# Side-chain edits in an antibody Fv against L-rhamnose mutarotase

The target was L-rhamnose mutarotase: MQRMGMVIGVKPEMIAEYKRLHAAVWPEVLALISESNIRNYTIFLREPENLLFGYWEYHGSDFSADMAKIAASPKNQEWWSFTIPCQQPLESRKEGEWWAMMEETFHLD

The starting Fv, numbered sequentially along each chain, was: VH: QITLKESGPTLVKPTQTLTLTCTVSGFSLTDYIVNWIRQPPGKALEWLGVIFAWYSTRYNAAFMSRLTITKDNSKNQVVLTMNNMDPVDTATYYCARDEFTGFGFTIDYWGQGTLVTVSS VL: DIQMTQSPSSLSASVGDRVTITCKASQDIAETLAWYQQKPGKAPKLLIYDASNRFTGVPDRFSGSGYGTDFTFTISSLQPEDIATYFCQQHQSFPYTFGQGTKLEIK

Folding the sequences together gives this model.
Amino acid sequence: MQRMGMVIGVKPEMIAEYKRLHAAVWPEVLALISESNIRNYTIFLREPENLLFGYWEYHGSDFSADMAKIAASPKNQEWWSFTIPCQQPLESRKEGEWWAMMEETFHLD
Amino acid sequence: QITLKESGPTLVKPTQTLTLTCTVSGFSLTDYIVNWIRQPPGKALEWLGVIFAWYSTRYNAAFMSRLTITKDNSKNQVVLTMNNMDPVDTATYYCARDEFTGFGFTIDYWGQGTLVTVSS
Amino acid sequence: DIQMTQSPSSLSASVGDRVTITCKASQDIAETLAWYQQKPGKAPKLLIYDASNRFTGVPDRFSGSGYGTDFTFTISSLQPEDIATYFCQQHQSFPYTFGQGTKLEIK
């Protein structure tokens, strides 16, 4: 199992829409996330800095393959067509990132 | 070979309904989304709408009252229906495929286009 | 809706010249901008996506840059076959919107 933290900006004018979308995530998207070995997926919002912090626990054996399955899903791509316009990627993100990945610095069971 | 081809009438009278068919090959409509886009003579391209793999649609608000996009996955066809045509709707009509490139949809392949003239 | 404003509307240049076209979005679109080439009587062809990535088979002389609202498309050394109209398109959100185009001619 691997814990992963990630961060992205959110456009201030889109915060209400982002919350509305995540109050009723599409069942097909939820199923895909679970089928891709992701557990305890949580997104936090910090205002006034307008940052979204994501956390999940990956329980699979091939993270790249599971992420590719999510990205290839037409239903998930349609879902992202609503969420991506709300988001503001960080300048400091690495090449190939949308959400910037964060280093784990502490864990307690 | 990825192709899209528009077919339908090239001349329509004002107030009539336009129906255009986009026939696709080299990819599945269950996996890719298809847009309809038009270009009035000498003017910028205008996006009309999109149909998703799950049959949901999104339309440009300027056209949504008279625009319908449907598809038949087994026939590899996407159909544009536009009611109440007017001479200002004279344009070349394109269907175009989107591919998801990680940060969003990007139109990667276009049909050749069909010129539709609306005149009395 | 996100408006795309392109400059210049037309441009004459000589073979071998560096050509620059700009596109401005009415709001922040990050890097979600594409550039197309459209030759007379033909369908548009994708050249650049995500502001700077060349599509498959596009020659190295074509490039793009920018982030946020201001974007640049460059042909580093103009060739005779590059006569076309070039336009930008934002692909961040529906409705997709397009620049009005830049007609490029050889002197």

All structures and binding outcomes were predicted by computation, and none was measured.

## Round 1

Asparagine was put in place of both heavy Phe105, which lay against target Gln77 and Ser81, and light Phe94, which only grazed Ser81. So edited, the Fv was predicted to bind far less strongly than the starting design, which remained the baseline. The variant could not be placed reliably on the target. Small polar amides probably could not replace the aromatic packing, although neither edit was tested alone.

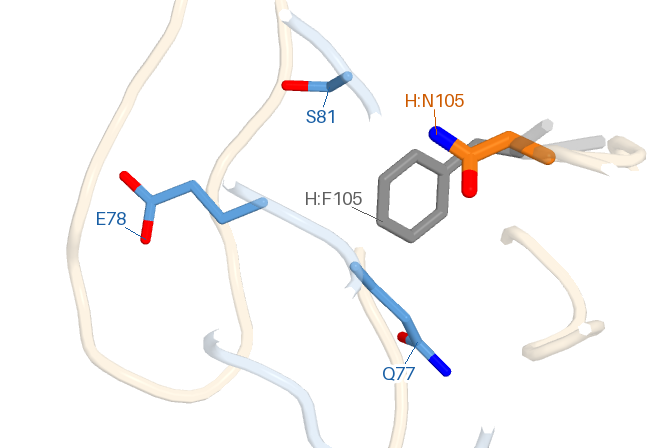
Asparagine (orange) in place of heavy Phe105 (gray), with target Gln77, Glu78 and Ser81 in blue. Throughout, dashed lines are the polar contacts of just the one model drawn; only those that persist from model to model count as bonds in the text.

## Round 2

Phenylalanine went in place of heavy Arg58, which hydrogen-bonded to target Ser81 and rested on Phe82, and glutamate in place of heavy Phe100, which packed against target Gln77 and Trp80. The modelled complex was likely far looser than the baseline's. No dependable binding geometry emerged. A carboxylate would plausibly suit the surface of Trp80 poorly, but losing the arginine may also have mattered.

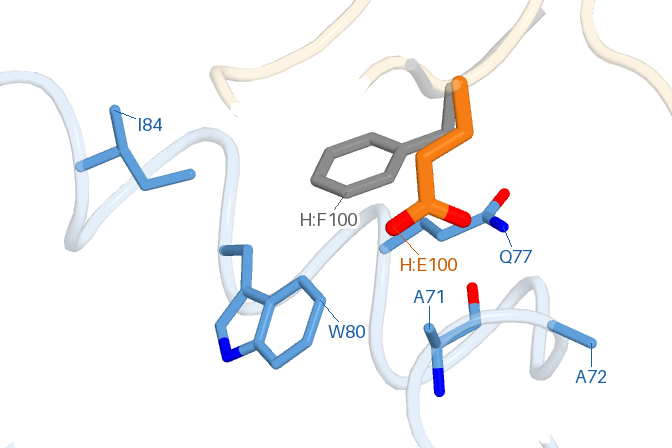
Glutamate in place of heavy Phe100, overlaid on the earlier design's pose beside target Gln77, Trp80 and Ile84.

## Round 3

Tyrosine was introduced in place of heavy Asp31, which just brushed target Pro74. The edit seemed to leave predicted affinity far lower. The variant had no well-defined position on the target, a result that the aspartate's marginal contact did not explain.

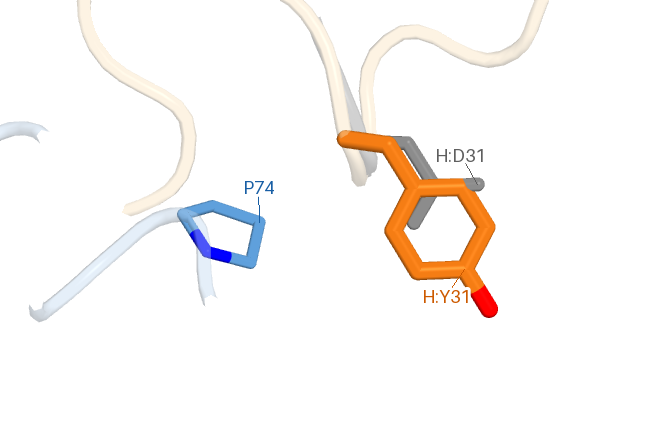
Tyrosine in place of heavy Asp31, overlaid on the earlier design's pose near target Pro74.

## Round 4

Leucine went in place of light Thr32, a CDR-L1 residue with no consistent target contact. The prediction was of a far better binder, and this variant became the baseline. Leu32 packed against target Trp98, while heavy Trp54 gained a contact with target Glu28. The longer, nonpolar side chain probably buried an indole surface that threonine had left uncovered.

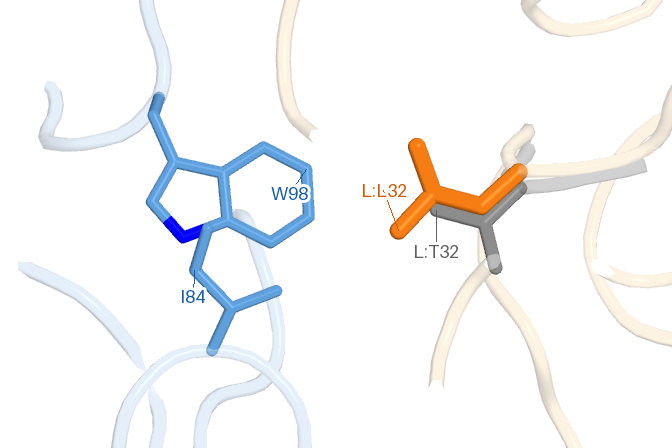
Leucine in place of light Thr32, with target Ile84 and Trp98.

## Round 5

Glycine was put in place of heavy Tyr55, which had no lasting target contact, and tyrosine in place of light Gln92, which hydrogen-bonded to target Lys11 and lay against Pro85. The pair counted as a winner for predicted binding and was carried forward.

Tyr92 kept both contacts, added packing against target Lys11 and Ile84, and hydrogen-bonded to the backbone of Pro85 and Gln87. Light Gln27 also gained a hydrogen bond to target Lys11, whereas heavy Gly55 made no stable contact. Tyrosine's combination of a broad ring and a hydroxyl offered a plausible explanation, though its effect was not isolated.

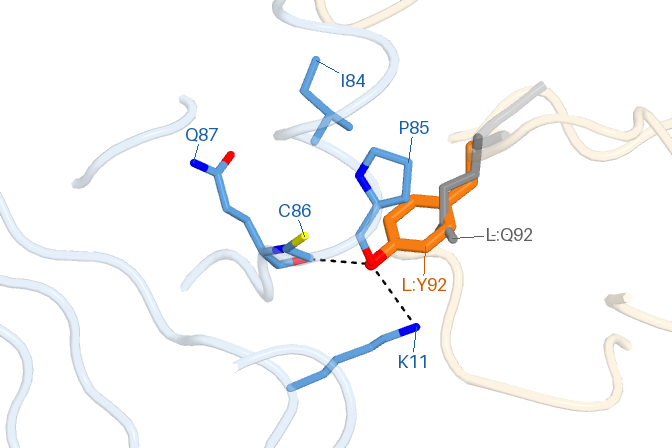
Tyrosine in place of light Gln92, with target Lys11, Ile84, Pro85 and Gln87.

## Round 6

Serine went in place of heavy Trp54, which leaned on target Lys75, and valine in place of light Ile29, which had no regular target partner. Relative to the baseline, the edits made the computed interaction stronger, and both were kept. Ser54 hydrogen-bonded to target Glu78, Val29 still lacked a partner, and heavy Ala53 lost its packing against target Pro74. A small hydroxyl may have suited the nearby carboxylate better than a bulky indole, but an indirect contribution from valine remained possible.

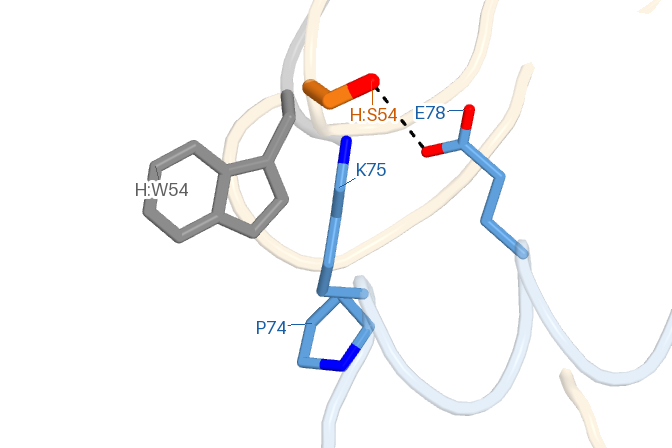
Serine in place of heavy Trp54, with target Pro74, Lys75 and Glu78.

## Round 7

Proline was put in place of heavy Thr30, which skimmed target Pro74, and tyrosine in place of heavy Arg58, which rested on target Phe82. With these edits the Fv was expected to bind less strongly, so the baseline stood. Pro30 made no persistent contact. Tyr58 still met Phe82, now joined by heavy Phe52, but heavy Ser56 lost its hydrogen bond to target Glu78. The added aromatic packing apparently did not offset that loss or any strain from proline.

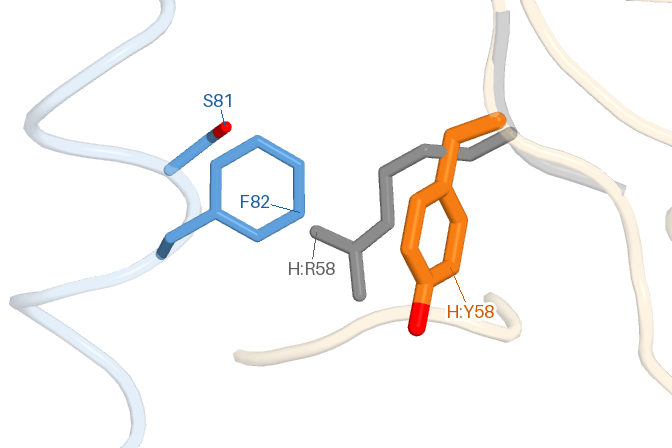
Tyrosine in place of heavy Arg58, with target Ser81 and Phe82.

## Round 8

Serine went in place of heavy Asp31, at the edge of target Pro74, and aspartate in place of light Glu31, which formed a salt bridge with target Arg93. The predicted complex was likely about as tight as before, and the baseline was retained. Both contacts survived, suggesting that the bridge could accommodate a shorter acid.

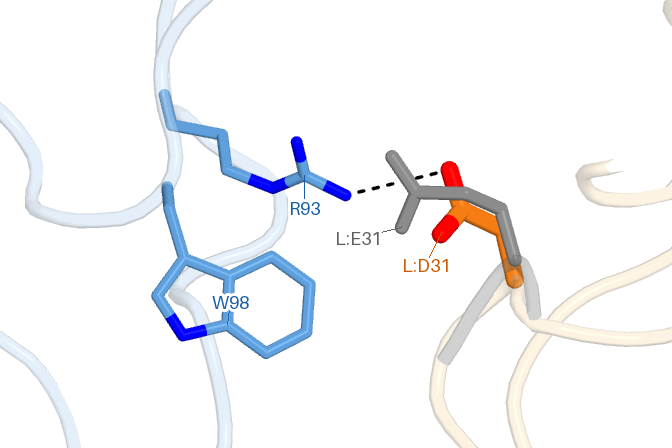
Aspartate in place of light Glu31, with target Arg93 and Trp98.

## Round 9

Serine in place of heavy Asp31, which grazed target Pro74, was next paired with histidine in place of heavy Phe103, which covered target Gly96, Glu97 and Trp98. Computed affinity appeared to stay about where it was, and neither edit was adopted. Ser31 still grazed Pro74, while His103 packed only against Trp98. Contact with the tryptophan may therefore have been what mattered most at this position.

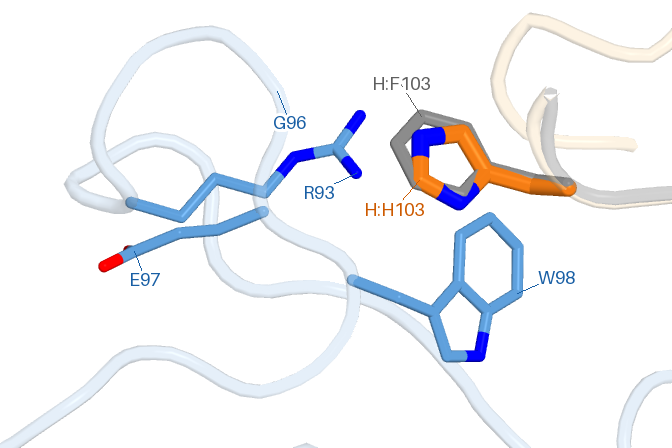
Histidine in place of heavy Phe103, with target Gly96, Glu97 and Trp98.

## Round 10

Tryptophan was put in place of heavy Phe52, which packed against target Glu78, and glycine in place of heavy Ser56, which hydrogen-bonded to the same glutamate. The variant was modelled as a far poorer binder than the baseline. Trp52 preserved the packing, but Gly56 scarcely reached Glu78. Removing the hydroxyl was a likely cost, possibly compounded by the larger ring or a more flexible loop.

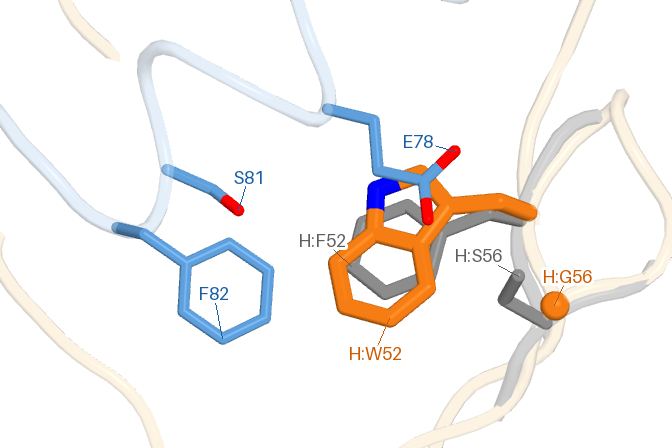
Tryptophan and glycine in place of heavy Phe52 and Ser56, with target Glu78, Ser81 and Phe82.

## Round 11

Threonine went in place of light Ser93, which sat against target Pro85. The edit rated as neutral for predicted binding and was not kept. Thr93 made the same contact, so its extra methyl group apparently fitted without adding much.

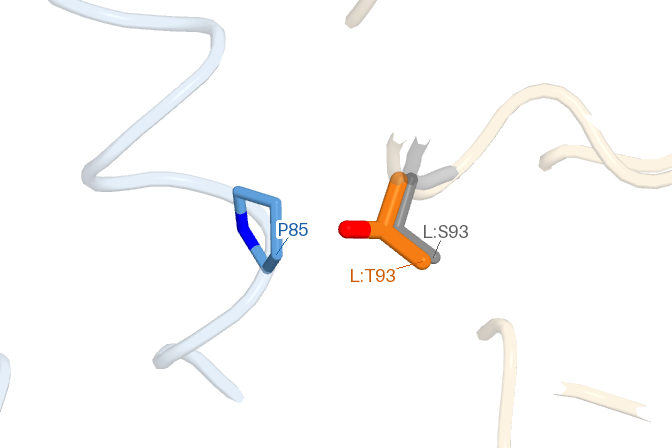
Threonine in place of light Ser93, with target Pro85.

## Round 12

Histidine was put in place of both heavy Phe52, which lay on target Glu78, and light Glu31, the salt-bridge partner of target Arg93. Relative to the baseline, the predicted interaction became far weaker. No reliable arrangement of the complex was obtained. Histidine could not supply a negative charge for Arg93 and was more polar than phenylalanine, so either edit could have contributed.

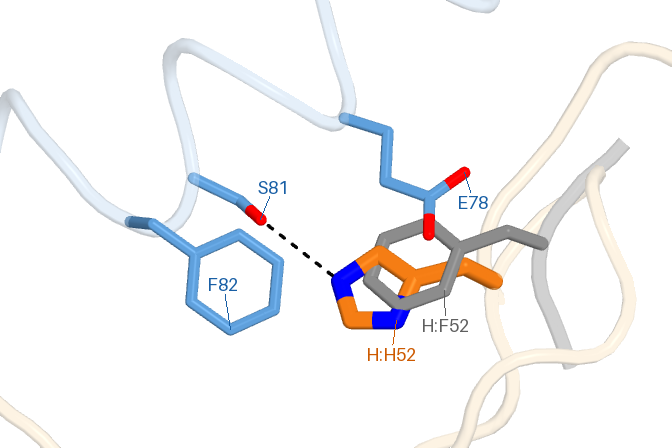
Histidine in place of heavy Phe52, with target Glu78, Ser81 and Phe82.

## Round 13

Arginine went in place of heavy Ser54, which hydrogen-bonded to target Glu78, and lysine in place of heavy Arg58, which rested on target Phe82. Edited this way, the Fv was predicted to bind far less strongly than the baseline. Arg54 packed against Glu78 and formed a salt bridge with it, but Lys58 hardly met Phe82. The new bridge may not have repaid the added bulk at position 54 or the loss of the flat guanidinium group at 58.

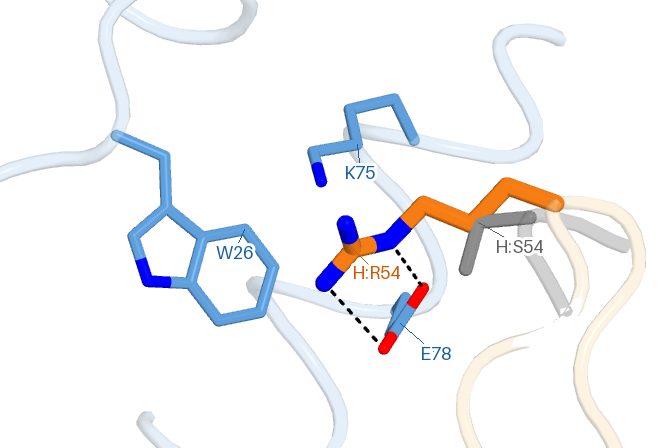
Arginine in place of heavy Ser54, with target Trp26, Lys75 and Glu78.

## Round 14

Leucine was put in place of heavy Phe52, which lay on target Glu78, and tryptophan in place of heavy Ala53, which lightly touched target Pro74. The computed complex was likely far looser than the baseline's. Leu52 still met Glu78, and Trp53 spread across Pro74, Gln77 and Glu78, but light Tyr92 lost its packing against target Ile84. Reshaping CDR-H2 may have shifted the Fv, trading overall fit for local contact.

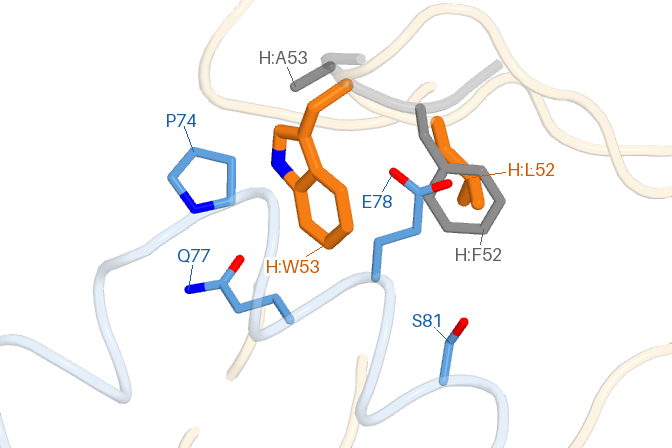
Leucine and tryptophan in place of heavy Phe52 and Ala53, with target Pro74, Gln77, Glu78 and Ser81.

## Round 15

Tyrosine went in place of heavy Asp31, which brushed target Pro74, and threonine in place of heavy Arg58, which packed against target Phe82. The pair seemed to leave predicted affinity lower, and the baseline stood. Both new residues only skimmed those partners. As in round 7, heavy Phe52 gained contact with Phe82 while heavy Ser56 lost its hydrogen bond to target Glu78, suggesting that Arg58 helped position the loop. The contacts did not explain why the penalty was milder than for Tyr31 alone in the starting design.

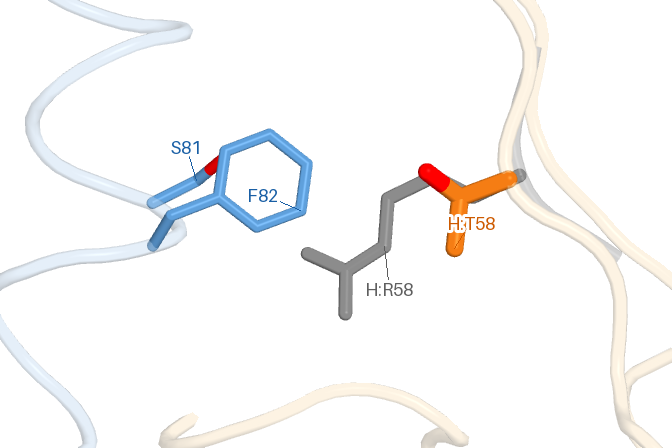
Threonine in place of heavy Arg58, with target Ser81 and Phe82.

## What the predictions favored

The best design overall came from round 6: VH: QITLKESGPTLVKPTQTLTLTCTVSGFSLTDYIVNWIRQPPGKALEWLGVIFASGSTRYNAAFMSRLTITKDNSKNQVVLTMNNMDPVDTATYYCARDEFTGFGFTIDYWGQGTLVTVSS VL: DIQMTQSPSSLSASVGDRVTITCKASQDVAELLAWYQQKPGKAPKLLIYDASNRFTGVPDRFSGSGYGTDFTFTISSLQPEDIATYFCQQHYSFPYTFGQGTKLEIK

It carried heavy Ser54 and Gly55 with light Val29, Leu32 and Tyr92, and was predicted to bind far more strongly than the start.

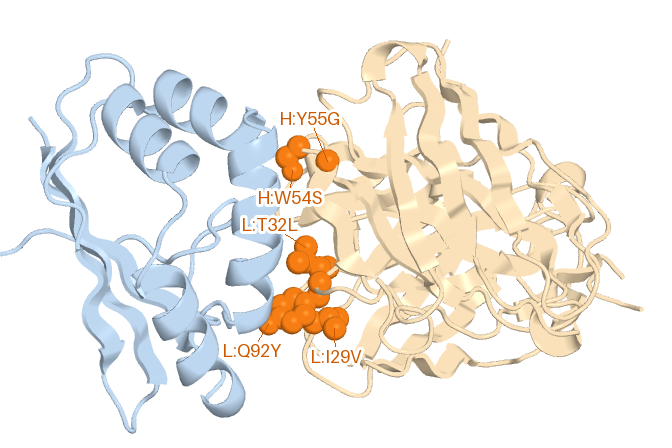
The final complex, with the target in pale blue, the Fv in pale orange and the side chains that differ from the start as orange spheres.

On the light chain, the predictions favored a nonpolar leucine at 32 against target Trp98, the only gain traced to a single edit. Alongside it were a tyrosine at 92, packing and hydrogen-bonding around target Lys11 and Pro85, and an acid of either length at 31 facing target Arg93.

On the heavy chain, they favored phenylalanines at 52, 100 and 105 along the target helix from Gln77 to Ser81, small hydroxyls at 54 and 56 for target Glu78, arginine at 58 against target Phe82, and a ring at 103 against target Trp98. Mostly on the evidence of paired edits, they disfavored polar replacements for the helix-facing rings, bulky residues at heavy 31, 53 or 54, and removal of heavy Arg58, the heavy Ser56 hydroxyl or the negative charge at light 31.